Interviewer: Which surface of the target does this minibinder cover?

Designer: It covers a stretch of beta strand and the adjoining loops on a putative antirestriction protein from Enterobacteriaceae. All structures and outcomes here are computed predictions, untested by experiment.

Interviewer: The target sequence is: MPKRLYTRWRKKMMPEYEGGFWHFIRLPDGGGYMMPDGDRFHMVNGANWFDRTVSADAAGVILTSLVINRQLWLYHDSGDAGLTQLYRMRDAQLWRHIEFHPECNAIYAALD

The 73-residue binder starts as: MSEDKVRLKYTPVPKGGLVHIDFKFIDMKTKKVLLTLASTIPAIPNDKEQAIEIEKAVDEATAKFREWLKANQ

This is the structural model for those sequences.
Amino acid sequence: MPKRLYTRWRKKMMPEYEGGFWHFIRLPDGGGYMMPDGDRFHMVNGANWFDRTVSADAAGVILTSLVINRQLWLYHDSGDAGLTQLYRMRDAQLWRHIEFHPECNAIYAALD
Amino acid sequence: MSEDKVRLKYTPVPKGGLVHIDFKFIDMKTKKVLLTLASTIPAIPNDKEQAIEIEKAVDEATAKFREWLKANQ
Repeated sequence: MPKRLYTRWRKKMMPEYEGGFWHFIRLPDGGGYMMPDGDRFHMVNGANWFDRTVSADAAGVILTSLVINRQLWLYHDSGDAGLTQLYRMRDAQLWRHIEFHPECNAIYAALD
Repeated sequence: MSEDKVRLKYTPVPKGGLVHIDFKFIDMKTKKVLLTLASTIPAIPNDKEQAIEIEKAVDEATAKFREWLKANQ
């Protein structure tokens, strides 16, 4: 997971966040995500008017999905078929998790 | 309980010359922690080598969880 992209998205979407350590989640069917330490986080996305407070777990899913999407675009555009397919698989694995997430509607809204 | 219903949450924390890792194996339906494990490995300045050692610790913790499942079924 590209830590610099994750930090960039975190700073953009979580302007009130002041740092901490990170947790890593491995999903049983493959893939995973990183999440901030804490309980709830205020997240904003000006591009789609998202402005909600979500759990640390949901925040992590949102940020990780944004990183995966950026990496997919970069590898596809550069012609790296191997990394493109890897990140397509990671994207699919994360979205299957999102479908059953208790905060799926907030996650959908953040990523719209 | 099937392994495909369990997620692993792990948290590497640097402490001086060491990295301490907490592992939590969580039932995806109930959200309850089934097993907690911990590991301590040397801190390595090379990020790629450090990631490899963390992955080894994760694999070892996962193997211990599988044995725990067999013993507690």

How do they meet?

Designer: In the binder's first strand, Leu8 and Tyr10 form backbone hydrogen bonds with target Arg26 and Phe24, respectively. The binder's first helix also meets Arg26, through Glu55, Val58 and Asp59. Each mutant is compared with the baseline, the best binder so far.

Interviewer: Does p.Val6Thr give the target a stronger partner than the starting design?

Designer: Yes, a stronger one is predicted, and it becomes the baseline. This first-strand replacement adds a hydroxyl while keeping the branched shape. Both residues only graze target Pro28, so the contacts don't explain the gain.

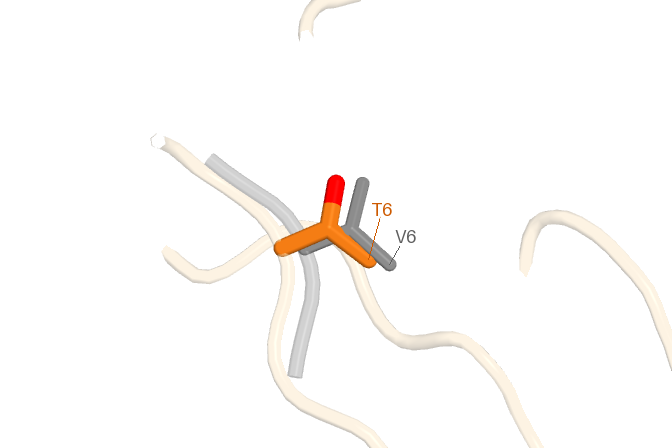
Close-up of p.Val6Thr, with the old side chain gray and the new orange; target residues, blue elsewhere, are too distant to appear. These views use one predicted model apiece and draw its polar contacts as dashes; the discussion ignores those that don't recur across predictions.

Interviewer: Would p.Asp4Tyr + p.Leu8Gln + p.Met28Ser hurt the binder's grip?

Designer: Yes, predicted binding is far weaker. Binder position 4 still brushes target Pro28, and Gln8 keeps the backbone bond. However, shortening the binder's loop residue Met28 removes most of its packing against Pro28, and binder Glu55 loses its salt bridge to target Arg26. No single replacement can be blamed.

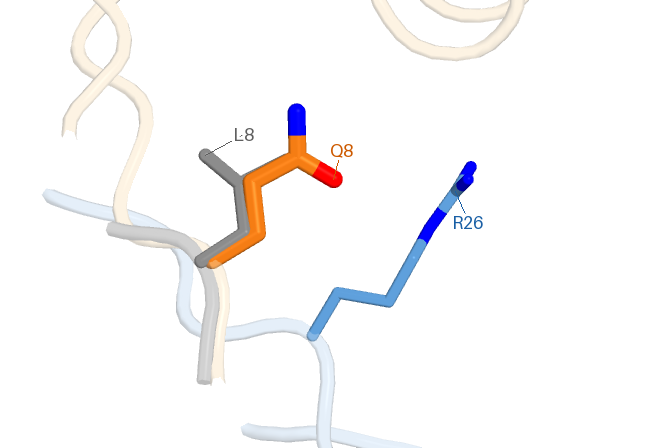
Close-up of p.Leu8Gln with target Arg26.

Interviewer: Would one anticipate p.Tyr10Phe + p.Pro12Phe + p.Val13Glu binding less well than the baseline?

Designer: Yes, much weaker binding is predicted. In the baseline, binder Tyr10 and Pro12 rest against target Phe24, and binder Val13 against target Phe21. The mutant cannot be placed reliably, so disruption of this hydrophobic patch is only an inference.

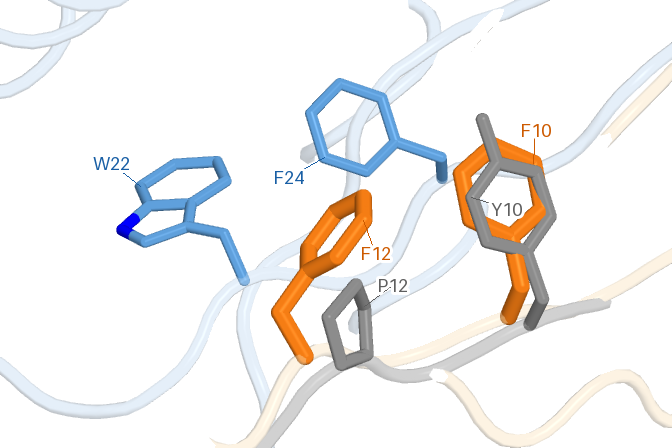
Close-up of p.Tyr10Phe + p.Pro12Phe with target Trp22 and Phe24.

Interviewer: Could you check whether p.Arg7Ala makes a stronger partner?

Designer: It does in the prediction, and it is carried forward. On the binder's first strand, Arg7 lies against target Ile25, hydrogen-bonds to Tyr33 and forms a salt bridge with Asp57. Alanine gives these up and merely skims target Arg26 and Pro28. Perhaps accommodating the long arginine costs more than its contacts return.

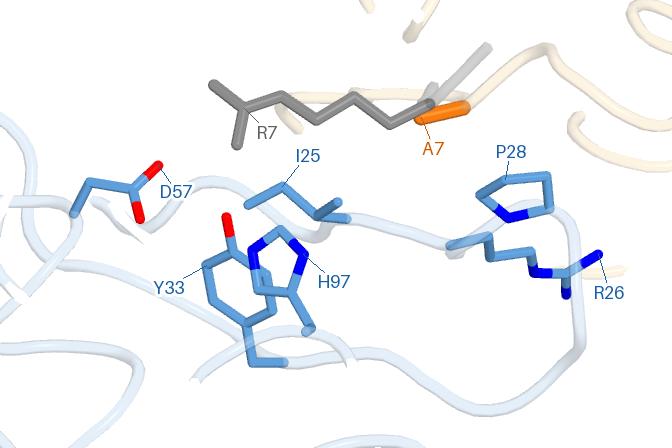
Close-up of p.Arg7Ala with target Ile25, Arg26, Pro28, Tyr33 and Asp57.

Interviewer: Would p.Ala7Leu + p.Leu8Lys + p.Val58Ala loosen the grip?

Designer: Yes, modelled binding weakens greatly, with no dependable arrangement of the complex. In the baseline, all three binder positions lie by target Arg26. A lysine there might repel the arginine, but its effect can't be separated from the others.

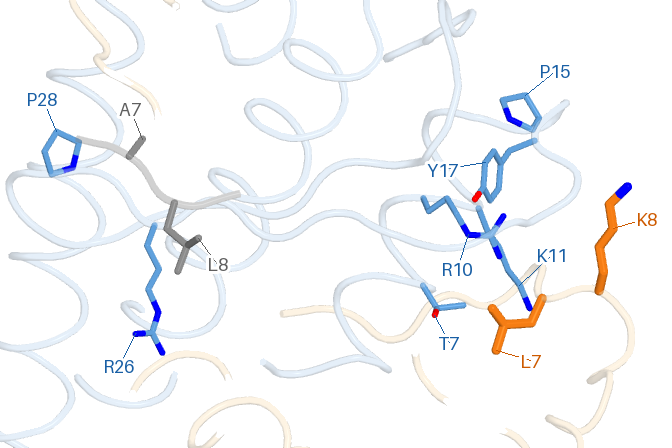
Close-up of p.Ala7Leu + p.Leu8Lys laid onto the baseline's pose, with target residues including Arg26 and Pro28.

Interviewer: Should we expect p.Pro14Glu to bind less well?

Designer: No, comparable binding is expected, and the baseline stays. Neither residue makes lasting contact with the target from this end of the first strand, which may explain the tolerance.

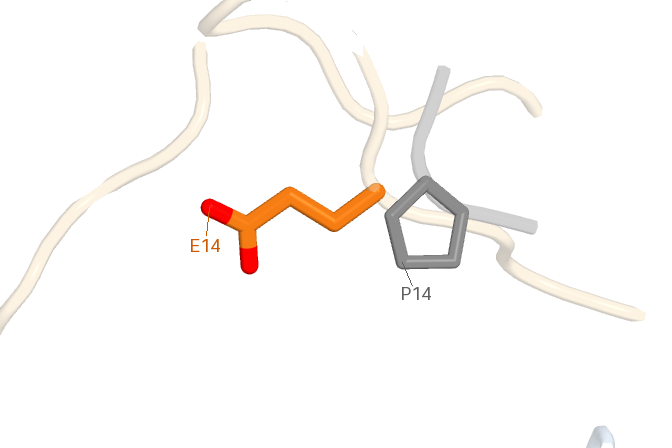
Close-up of p.Pro14Glu, with no target residue near enough to draw.

Interviewer: Does p.Val58Glu give the target a stronger partner?

Designer: No, a weaker one is predicted. The new helix glutamate still leans on target Arg26 and adds a salt bridge to it. But binder Glu55 loses its own bridge, and binder Val13 leaves target Phe21. The acids may be competing for one arginine.

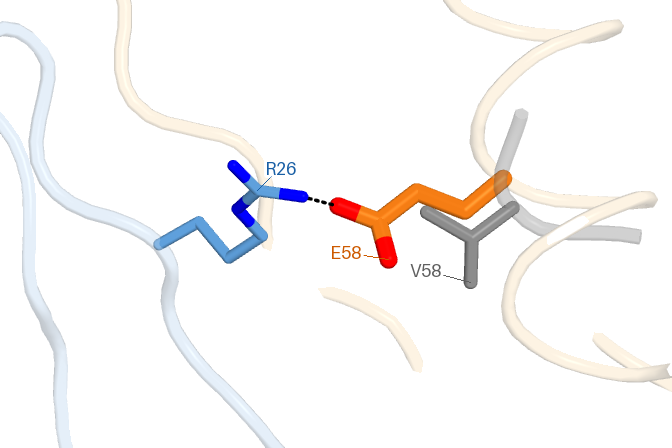
Close-up of p.Val58Glu with target Arg26.

Interviewer: Would p.Asp4Lys hurt the binder's hold?

Designer: No, it improves predicted binding and joins the baseline. This loop position reverses charge but still only brushes target Pro28. Elsewhere, binder Tyr10 gains packing against target Arg26, so the benefit may be indirect.

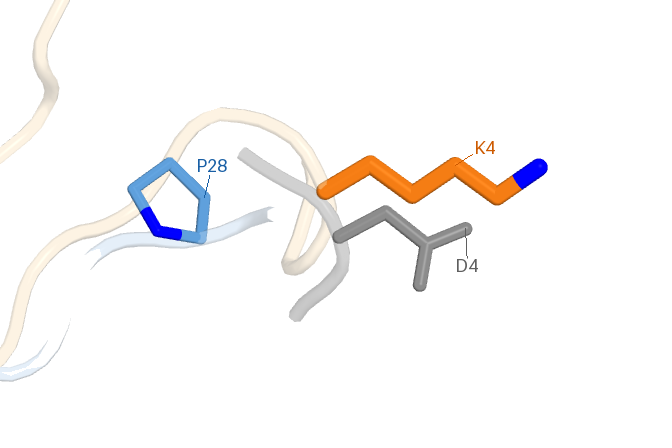
Close-up of p.Asp4Lys with target Pro28.

Interviewer: Would p.Ala7Tyr be expected to bind less well than the baseline?

Designer: Yes, weaker binding is predicted. Alanine lightly touches target Ile25, Arg26 and Pro28, whereas tyrosine settles against Ile25. As with arginine, more contact accompanies a poorer result, suggesting that this position suits a small side chain.

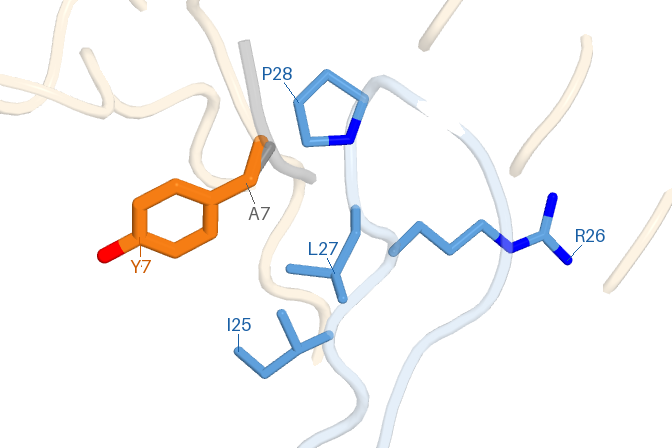
Close-up of p.Ala7Tyr with target Ile25, Arg26, Leu27 and Pro28.

Interviewer: Could you check whether p.Glu55Gln makes a stronger partner?

Designer: The prediction is an equivalent one, so Glu55 stays. Neutralizing this helix residue removes its salt bridge to target Arg26, and binder Tyr10 also loses its packing there. In possible compensation, binder Leu8 now rests against the arginine and binder Thr62 hydrogen-bonds to it.

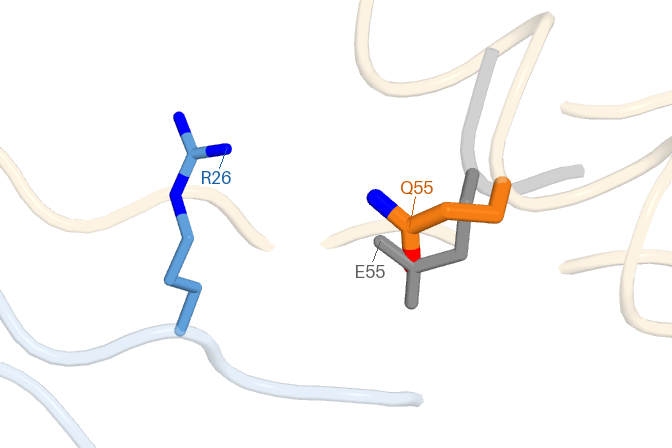
Close-up of p.Glu55Gln with target Arg26.

Interviewer: Would p.Pro12Phe hurt the grip?

Designer: Yes, computed binding falls sharply. Phenylalanine still meets target Phe24, as proline does, but neighboring binder Val13 loses contact with target Phe21. Proline's compact ring and restricted backbone may keep this part of the strand seated.

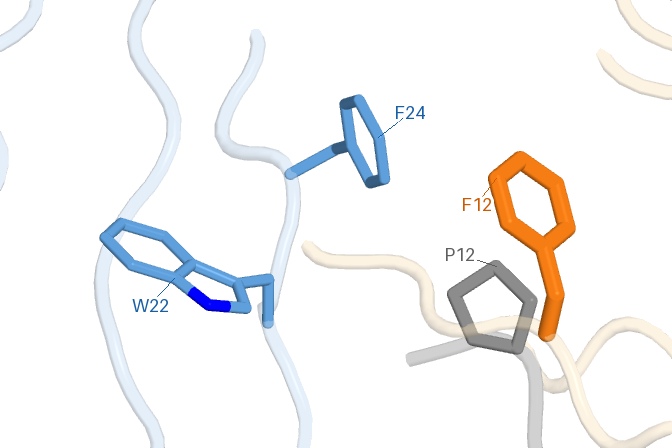
Close-up of p.Pro12Phe with target Trp22 and Phe24.

Interviewer: Would you expect p.Thr11Trp to bind less well?

Designer: Yes, far weaker binding is expected. Both side chains lie against target Phe21 and His23, but only threonine hydrogen-bonds to His23. The lost bond, the added bulk on the strand, or both could be responsible.

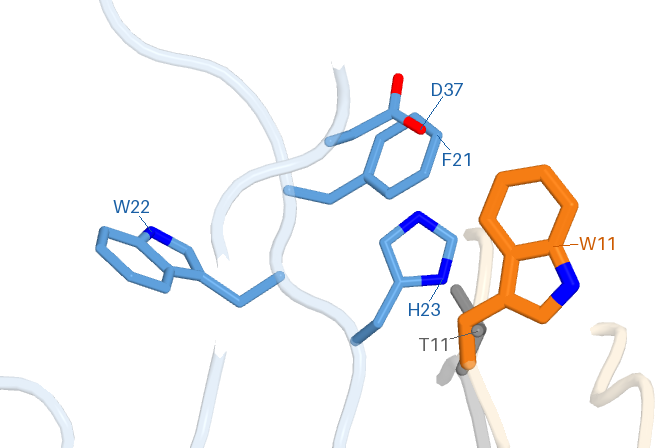
Close-up of p.Thr11Trp with target Phe21, Trp22, His23 and Asp37.

Interviewer: Does p.Leu8Ser offer the target a stronger partner?

Designer: No, a far weaker one is predicted, and its placement is uncertain. Binder Leu8 bonds to target Arg26 through its backbone, which serine could also do in principle. The side chain therefore seems to matter, perhaps because its hydrophobic bulk steadies the strand.

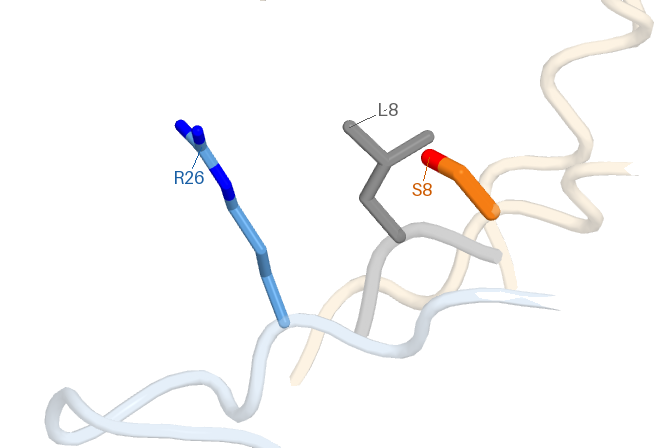
Close-up of p.Leu8Ser laid onto the baseline's pose, with target Arg26.

Interviewer: Would p.Glu3Arg + p.Leu8Phe + p.Asp47Leu weaken the hold?

Designer: Yes, severely in the prediction, leaving no trustworthy structure to interpret. In the baseline, the binder's loop residue Glu3 only skims target Pro28, and its helix residue Asp47 has no persistent target contact. That makes losing Leu8, opposite target Arg26, a plausible but unproven cause.

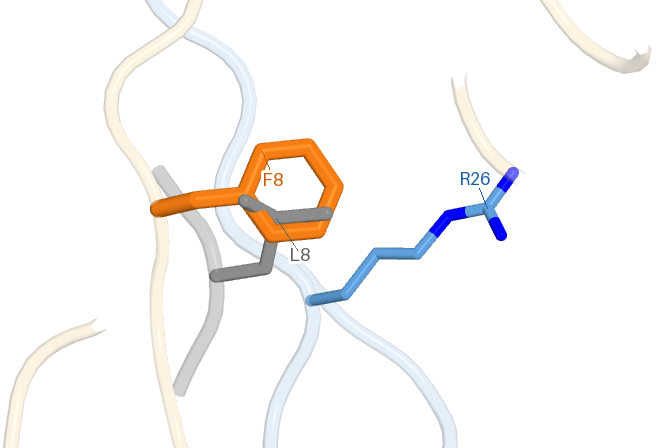
Close-up of p.Leu8Phe laid onto the baseline's pose, with target Arg26.

Interviewer: Would one anticipate p.Lys5Asn + p.Phe23His + p.Val58Ala binding less well?

Designer: No, better binding is expected, and all three are kept. In the binder, loop position 5 still grazes target Pro28, and second-strand position 23 makes no lasting target contact either way. Ala58 scarcely reaches target Arg26, which gains packing from binder Leu8, a backbone hydrogen bond with Glu55 and a salt bridge with Asp59. Binder Thr11 loses its packing against target Phe21. Alanine may give the arginine room to settle, but the credit belongs to the combination.

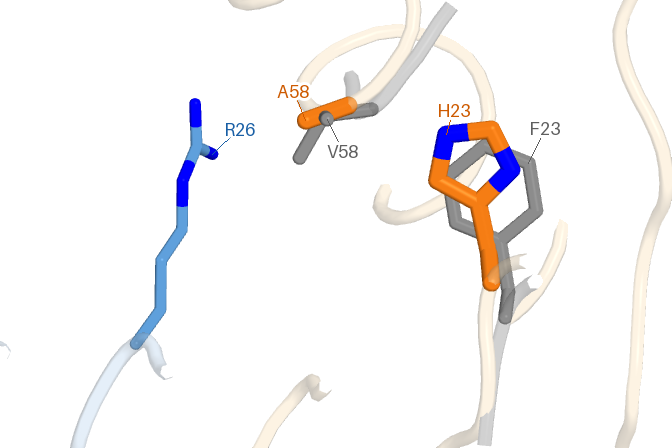
Close-up of p.Phe23His + p.Val58Ala with target Arg26.

Interviewer: Does p.Lys4Asp give the target a stronger partner?

Designer: No, an equivalent one is predicted, so Lys4 stays. Both residues brush target Pro28, and aspartate also brushes target Asp29. Lysine's earlier advantage apparently depends on the surrounding sequence.

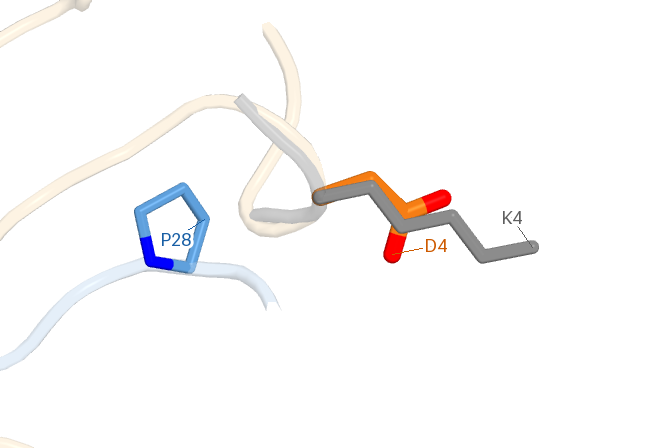
Close-up of p.Lys4Asp with target Pro28.

Interviewer: Would p.Lys9Met hurt the grip?

Designer: No, predicted binding holds steady, and the baseline is unchanged. Methionine lies against target His23 and Ile25 as lysine does, although binder Val13 loses contact with target Phe21. At this strand position, a long side chain seems to matter more than charge.

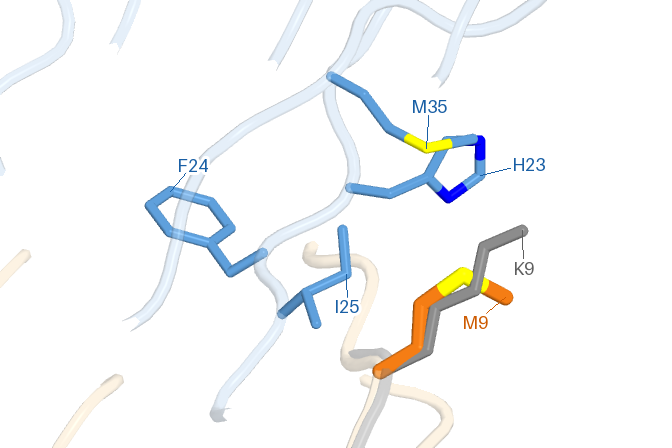
Close-up of p.Lys9Met with target His23, Phe24, Ile25 and Met35.

Interviewer: Which design comes out best overall?

Designer: The one carrying p.Asp4Lys + p.Lys5Asn + p.Val6Thr + p.Arg7Ala + p.Phe23His + p.Val58Ala. Its interface is confidently modelled, and it is predicted to bind far better than the starting design.

Its sequence is: MSEKNTALKYTPVPKGGLVHIDHKFIDMKTKKVLLTLASTIPAIPNDKEQAIEIEKAADEATAKFREWLKANQ

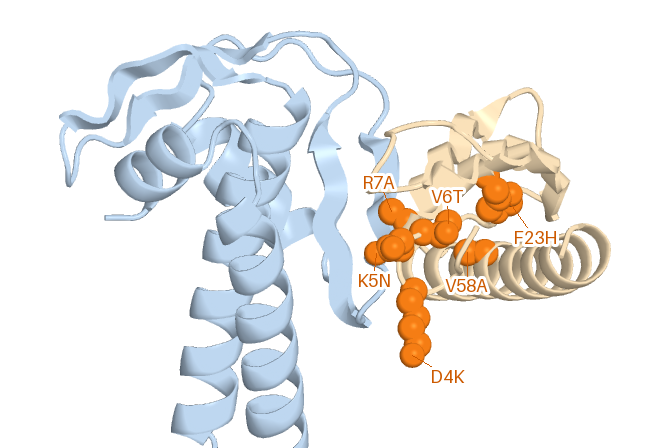
The whole final complex, with the target pale blue, the binder pale orange and side chains that differ from the start as orange spheres.

Interviewer: What does this target want from a binder?

Designer: The predictions favor a binder strand that pairs with the backbone of target Arg26 and Phe24 through Leu8 and Tyr10. Along that strand, they favor a small residue at 7, leucine at 8 and a long side chain, lysine or methionine, at 9. Binder Thr11 supplies a hydrogen bond to target His23, while binder Tyr10, Pro12 and Val13 offer nonpolar surfaces to target Phe24 and Phe21.

Beyond the strand, the favored binder keeps Met28 against target Pro28 and surrounds target Arg26 with acidic Glu55 and Asp59 and a small Ala58, although the charge at 55 appears dispensable. The predictions argue against another acid at 58, replacing Leu8, or placing bulky aromatics at 7, 11 or 12, even where they make contact with the target.